Interviewer: How does a binder grip a surface where charged side chains surround only a few greasy ones? That is the problem at this site on a NUDIX pyrophosphatase, and we start from an 81-residue minibinder.

Target: MRSVEPQVRRVVTCFLENGGQILVLRRSQRVGTYRGKWGAVAGYVEDGETPEQAARKEILEETGIADAELVRTGRPYEFLDEGIGVLWVIHPFRFRVKSREVRLDWEHDEARWIDPAELEGMDTVPHLADSWKRVSGEERAVEDEEGDEGQTG

Starting binder: QRSFDAEIDRFYERRLREYLVRYLAFNNELRRRFRGITGSGDERAYKAYKELKREYWRSLMRRLAAESEAFARARRRRRRQ

Predicted complex (target, then binder):
Amino acid sequence: MRSVEPQVRRVVTCFLENGGQILVLRRSQRVGTYRGKWGAVAGYVEDGETPEQAARKEILEETGIADAELVRTGRPYEFLDEGIGVLWVIHPFRFRVKSREVRLDWEHDEARWIDPAELEGMDTVPHLADSWKRVSGEERAVEDEEGDEGQTG
Amino acid sequence: QRSFDAEIDRFYERRLREYLVRYLAFNNELRRRFRGITGSGDERAYKAYKELKREYWRSLMRRLAAESEAFARARRRRRRQ
Repeated sequence: MRSVEPQVRRVVTCFLENGGQILVLRRSQRVGTYRGKWGAVAGYVEDGETPEQAARKEILEETGIADAELVRTGRPYEFLDEGIGVLWVIHPFRFRVKSREVRLDWEHDEARWIDPAELEGMDTVPHLADSWKRVSGEERAVEDEEGDEGQTG
Repeated sequence: QRSFDAEIDRFYERRLREYLVRYLAFNNELRRRFRGITGSGDERAYKAYKELKREYWRSLMRRLAAESEAFARARRRRRRQ
């Protein structure tokens, strides 16, 4: 049997913040991965665009918001999902928005504004809470978390 | 990357915001033209809709990249003289 390298997928994960709460979206049955699970605004980084450009594009497409303000760019990280054969390269972002009005696209069937602490108890795409941690600012003096990962789980 | 040159950063941010306004207008126009595709089950129409948006966005970002590079090169040339 020939070994197969995982398909590398570069994505943005964008937390939109309003009034101390963040936007989460439930993935519909029409998406290709993690159907029915909760995620943030997300999408692929295409050739010829930066992760920030992709983030702003996806925010506009998935919510109708064009004036989000970038608050924090998180350090990208990798996650291998062996079950689907994908190596995710995740670029987390935090944006502030002035309105909670969103227009969902076909790929999502529900939107909620939640306190970030609620992420731990939700049925989310893998590592959503980890992505939030990278943009929450809770590690105020951290240079990077490269060698100090948690071992629980 | 962190540049010491705030003028280059301001140019990029201003131009990106202008392209986002153009993209919003384009998205609104496409939504009118493809009215009803949400929930319709017409997956070919939905894919065509997404591809049109992708192509347009890519063209805007290519222009932004070219303009930003030209601006940065012109500014570096002026500073060296």

Designer: In general, it has to bury nonpolar surface while leaving each charge a partner or access to water. All structures and binding outcomes here are computed predictions, not measurements.

Interviewer: In the binder's first helix, Leu16 rests against target Arg56. If L16Q were built, would it beat the starting design?

Designer: Probably not; they are predicted to be about even, so leucine stays. Gln16 only grazes target Gln53 and Arg56. Elsewhere, binder Arg31 and Tyr46 gain hydrogen bonds to the target's Leu104 backbone and Glu107, respectively, and binder Glu13 no longer sits near the like charge of target Glu52. Those changes may offset the lost packing.

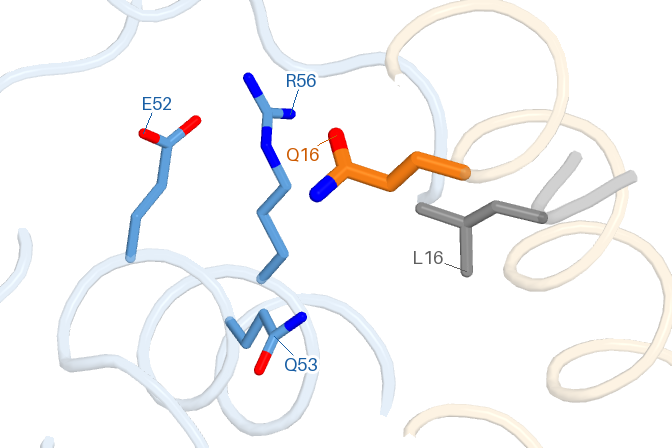
L16Q beside target Glu52, Gln53 and Arg56, with the old side chain gray, the new one orange and target residues blue. Throughout, dashed lines are the polar contacts of just the one model drawn; the discussion ignores those that don't recur across predictions.

Interviewer: In the binder's second helix, Tyr46 lies against target Trp106, while Ala65 has no lasting contact. Y46F with A65R: good idea or bad?

Designer: Good idea; predicted affinity rises, making this the best design so far. Phe46 contacts target Arg30 as well as Trp106, and Arg65 just brushes target Gly48. Dropping the hydroxyl may make the ring easier to bury, but neither swap can be credited alone. Both carry forward.

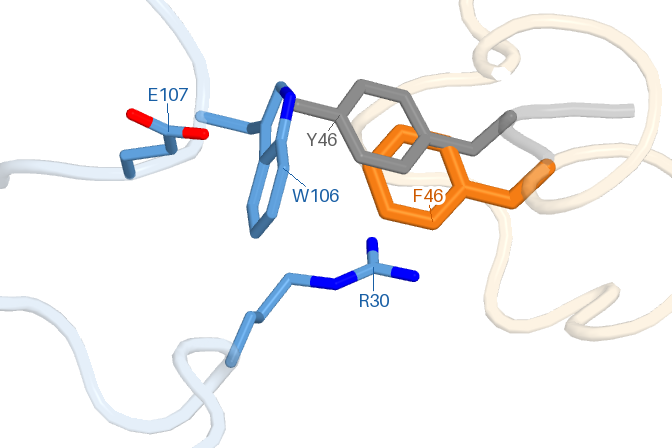
Y46F with target Arg30, Trp106 and Glu107.

Interviewer: Binder Leu20, in the first helix, sits against target Arg56 and Leu60. How does L20F compare with the best design so far?

Designer: It falls far short in predicted affinity and is dropped. This candidate cannot be placed reliably on the target, so its contacts are unknown. The rigid ring may fit poorly where leucine sits.

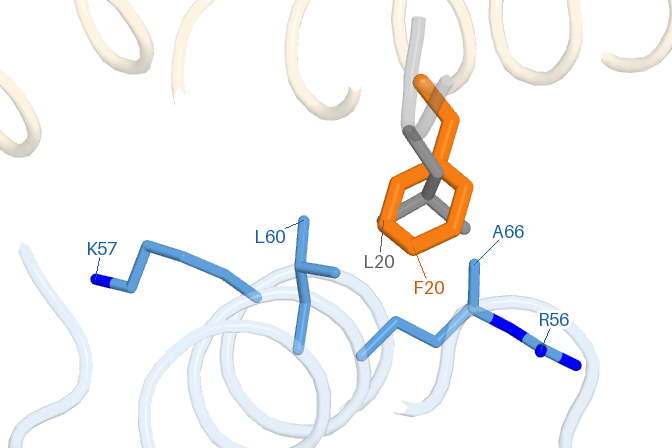
L20F with target Arg56, Lys57, Leu60 and Ala66.

Interviewer: The binder's first-helix Tyr23 touches target Lys57, Leu60 and Glu61, hydrogen bonding to that glutamate. Its loop residue Gly39 grazes target Arg30. Would Y23L with G39V bind better?

Designer: Probably not; it is expected to fall far short. Leu23 retains target Lys57 and Leu60 but loses Glu61, and Val39 makes no consistent contact. The cost could be the missing hydrogen bond, a loop that needs glycine's flexibility, or both.

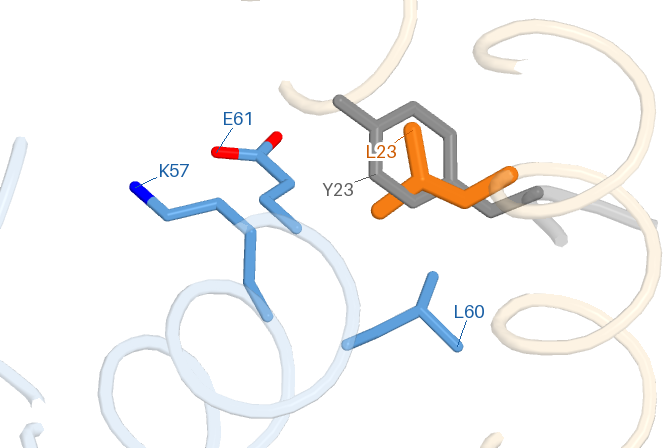
Y23L with target Lys57, Leu60 and Glu61.

Interviewer: Binder Leu16 and Leu20 both meet target Arg56, and Leu20 also meets target Leu60. Is L16F with L20F a good move or a bad one?

Designer: Bad; computed binding drops sharply. Phe16 lies against target Gln53 and Arg56, and Phe20 against target Arg56, Leu60 and Ala66. Binder Lys50 even gains a salt bridge to target Glu107. These contacts don't explain the loss, and show that touching more need not mean fitting better.

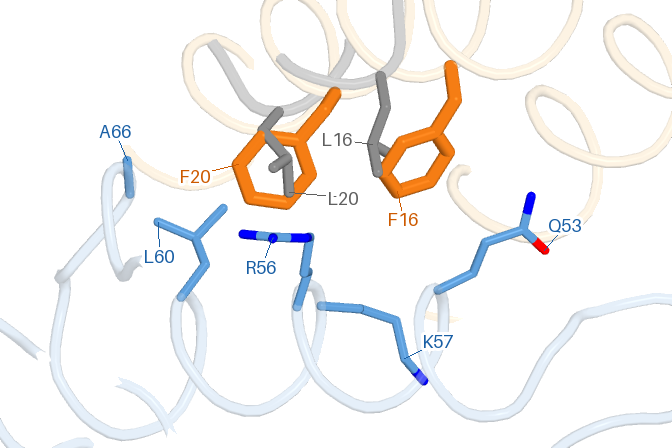
L20F and L16F with target Gln53, Arg56, Lys57, Leu60 and Ala66.

Interviewer: L20Y replaces that same leucine beside target Arg56 and Leu60, and L64S replaces a second-helix leucine that skims target Gln53. How does the pair compare?

Designer: It is predicted to bind far less well, with no dependable placement. Tyrosine may share phenylalanine's shape problem, while serine could weaken the helix. Their effects can't be separated here.

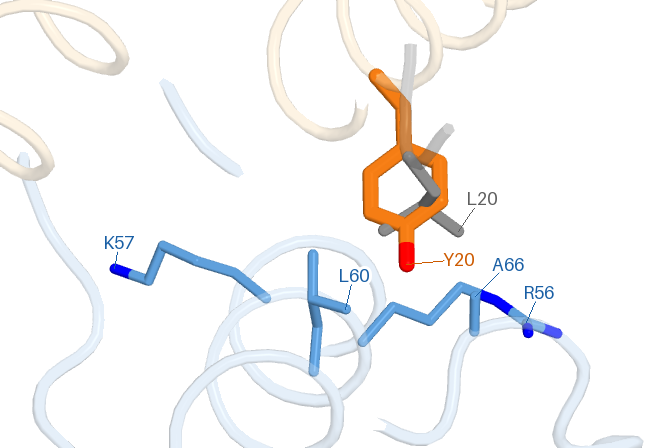
L20Y with target Arg56, Lys57, Leu60 and Ala66.

Interviewer: Gln1, at the binder's tip, has no settled contact, while its second-helix Glu43 forms a salt bridge with target Arg30. Would Q1L with E43V beat the best design so far?

Designer: Probably not; the prediction is much worse. Leu1 makes only glancing contact with target Glu52, and Val43 has no steady partner. Losing the charge pair is a plausible cause, though the terminal swap could contribute.

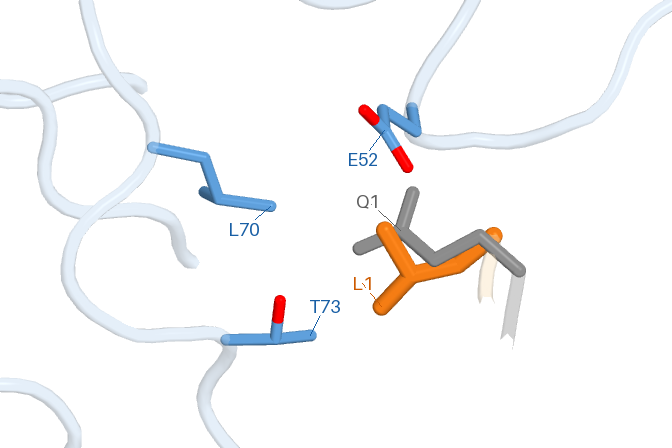
Q1L with target Glu52, Leu70 and Thr73.

Interviewer: Binder Thr38, in the loop, touches target Trp106 and hydrogen bonds through its backbone to target Arg30. What about T38L together with L20F, at the leucine facing target Arg56 and Leu60: good or bad?

Designer: Bad; modelled binding falls steeply, and no trustworthy arrangement emerges. L20F does that by itself, so this says little about T38L.

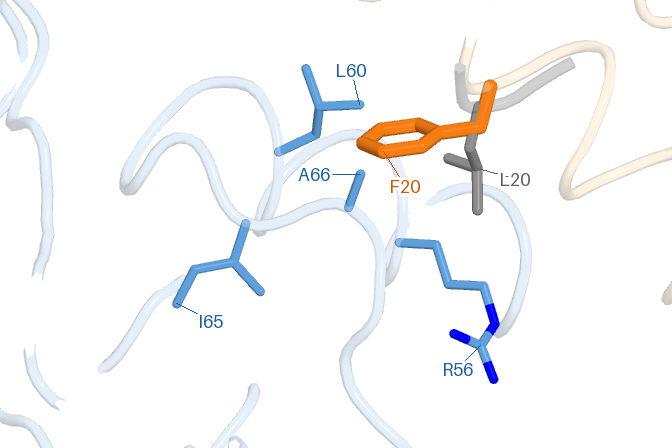
L20F laid onto the earlier design's pose, with target Arg56, Leu60, Ile65 and Ala66.

Interviewer: Binder Lys53, in the second helix, only just reaches target Glu61. How does K53R compare in affinity?

Designer: It is predicted to outperform the best design so far and takes its place, keeping Y46F and A65R. Arg53 forms a salt bridge with target Glu61 and lies against both it and target Trp106. Binder Tyr49 also comes into contact with that tryptophan. Arginine's longer reach and flat, charged end probably let it serve an acid and an aromatic ring together.

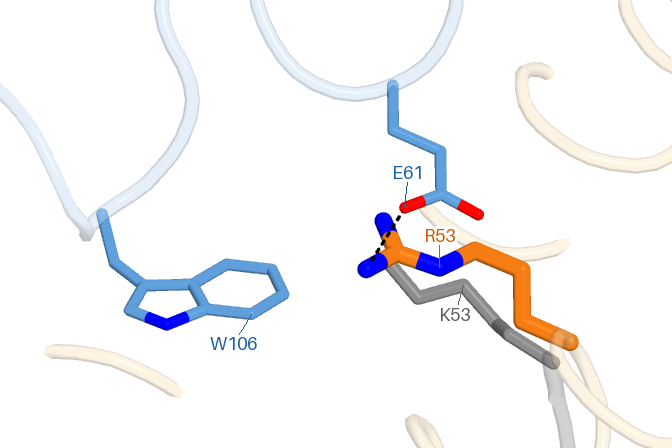
K53R with target Glu61 and Trp106.

Interviewer: So binder Tyr49, on the same helix, now leans on target Trp106. Would a Y49F candidate bind more tightly?

Designer: Probably not; they come out about level in the predictions, and tyrosine stays. Phe49 keeps the tryptophan contact, suggesting that the ring provides it and the hydroxyl adds little.

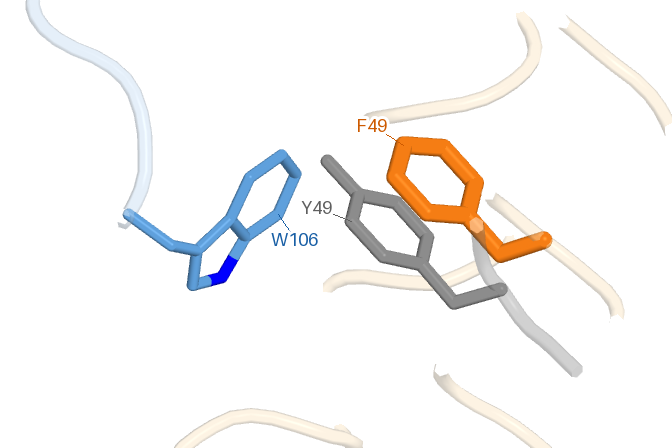
Y49F with target Trp106.

Interviewer: The binder's first-helix Leu24 nestles against target Leu60, Gly64 and Ala66, and its second-helix Arg54 makes a salt bridge with target Glu46. L24V with R54Y: good idea or bad?

Designer: Bad; expected binding drops a long way, and the candidate's position on the target is uncertain. Valine has less reach and suits helices less well, while tyrosine cannot supply the positive charge. Either could be responsible.

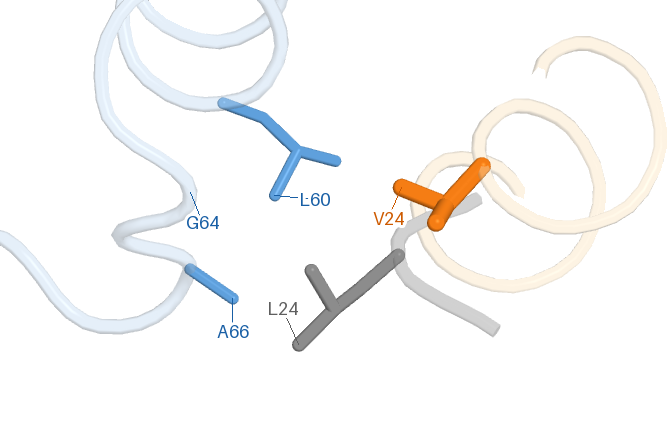
L24V with target Leu60, Gly64 and Ala66.

Interviewer: How does L16F alone compare, replacing the binder leucine that rests on target Arg56?

Designer: Its predicted affinity is far lower. Phe16 contacts target Gln53 instead, and binder Tyr12 gains packing there too. Meanwhile binder Trp57 loses that glutamine, and binder Leu24 loses target Gly64 and Ala66. Since glutamine is tolerated at binder position 16, the likely trouble is a bulky ring disturbing the wider fit.

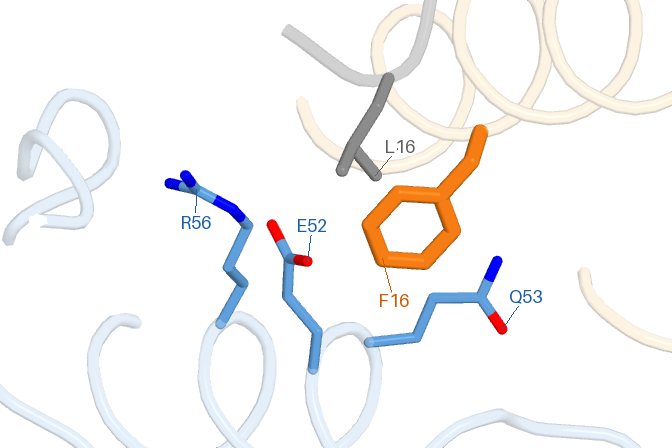
L16F with target Glu52, Gln53 and Arg56.

Interviewer: With Arg53 in the binder, its Leu20 still contacts target Arg56 and Leu60. Would L20F come out ahead in this setting?

Designer: Probably not; it is computed to fall far behind, again without a reliable bound position. The added salt bridge apparently cannot make up for a ring here.

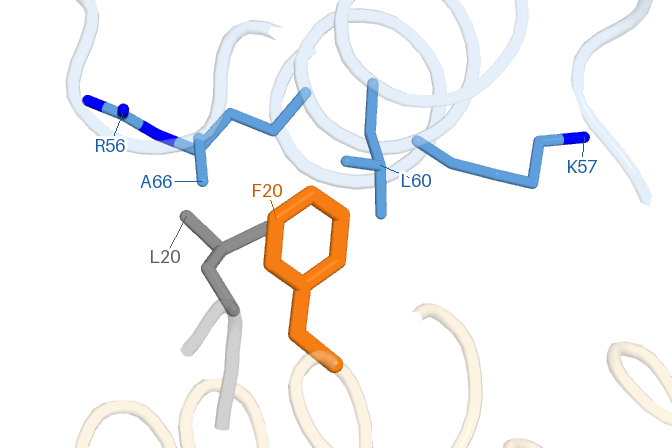
L20F with target Arg56, Lys57, Leu60 and Ala66.

Interviewer: Binder Tyr23 now touches target Leu60 and Glu61, hydrogen bonding to the latter. Binder Thr38 touches target Arg30 and Trp106 and keeps its backbone bond to that arginine. Is Y23R with T38V good or bad for binding?

Designer: Bad; a large drop is predicted, and the placement is too uncertain to read contacts. Arginine could in principle pair with the glutamate, but like leucine it may be a poor substitute for a ring bearing a hydroxyl. Both replacements of Tyr23 come with another swap, so that remains an inference.

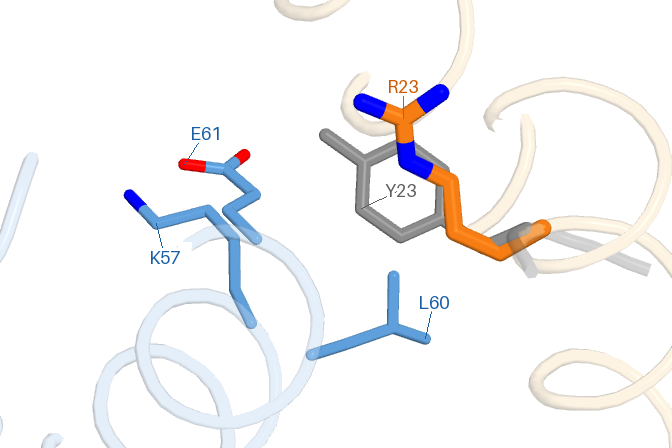
Y23R laid onto the earlier design's pose, with target Lys57, Leu60 and Glu61.

Interviewer: Binder Leu64 makes only a faint contact with target Gln53. How does L64A measure up against the best design so far?

Designer: It falls far short in modelled binding. Ala64 has no lasting target contact. Binder Arg31 moves its hydrogen bond from the target's Leu104 backbone to the Glu61 backbone, binder Tyr49 loses target Trp106, and binder Tyr12 gains packing against target Gln53. Leucine may support the binder's own shape, which would also fit the poor result for the candidate containing L64S.

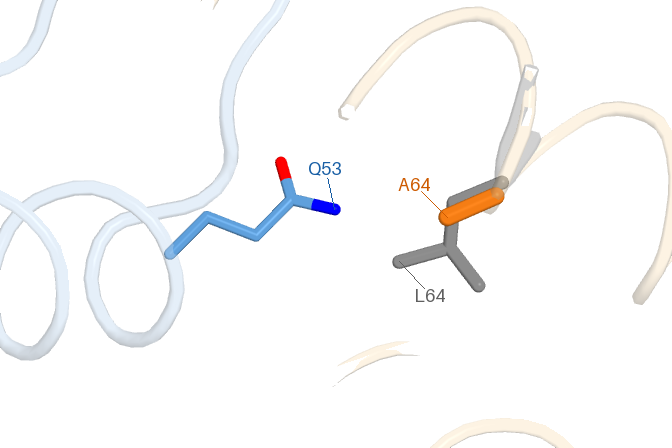
L64A with target Gln53.

Interviewer: Binder Phe46 rests on target Trp106, and binder Leu20 on target Arg56 and Leu60. L20F with F46R: good idea or bad?

Designer: Bad; predicted binding is much weaker, with no clear way for the candidate to sit. Removing an aromatic partner for the tryptophan may hurt, but L20F alone is enough to give such a result.

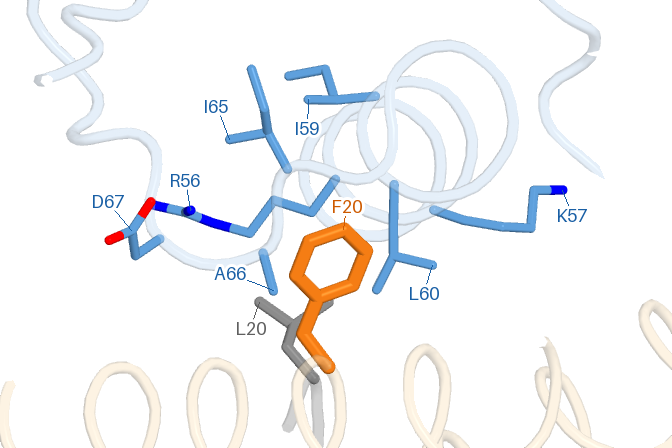
L20F laid onto the earlier design's pose, with target Arg56, Lys57, Ile59, Leu60, Ile65, Ala66 and Asp67.

Interviewer: Which design is best overall?

Designer: The one carrying Y46F, K53R and A65R. It is predicted to bind far better than the start, and its interface is modelled with confidence.

Final binder: QRSFDAEIDRFYERRLREYLVRYLAFNNELRRRFRGITGSGDERAFKAYKELRREYWRSLMRRLRAESEAFARARRRRRRQ

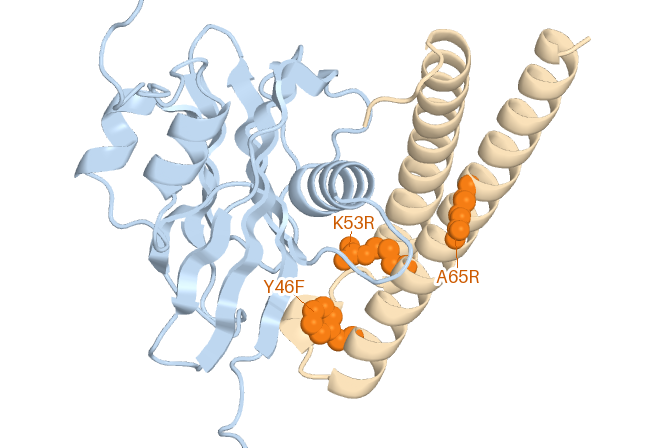
The whole final complex, with the target pale blue, the binder pale orange and side chains that differ from the start as orange spheres.

Interviewer: What does this target want from a binder?

Designer: On the binder's first helix, the predictions favor leucines at 20 and 24, covering target Leu60 and its neighbors, with Tyr23 adding a hydrogen bond to target Glu61. Binder position 16 accepts leucine or glutamine. Around target Trp106, they favor the binder's Phe46, either tyrosine or phenylalanine at 49, and Arg53, which also pairs with target Glu61 and is the only gain traced to a single swap.

The preferred design also matches charges, with binder Glu43 against target Arg30, and binder Arg54 and Arg58 against target Glu46. Binder Thr38 meets target Arg30 and Trp106, while binder Tyr12, Trp57 and Met61 gather around target Gln53, though none of these is tested alone.

The predictions argue against aromatic rings at binder positions 16 and 20 and, less certainly, against giving up salt bridges or Tyr23. They also favor keeping a full-sized leucine at binder position 64, however little of the target it touches.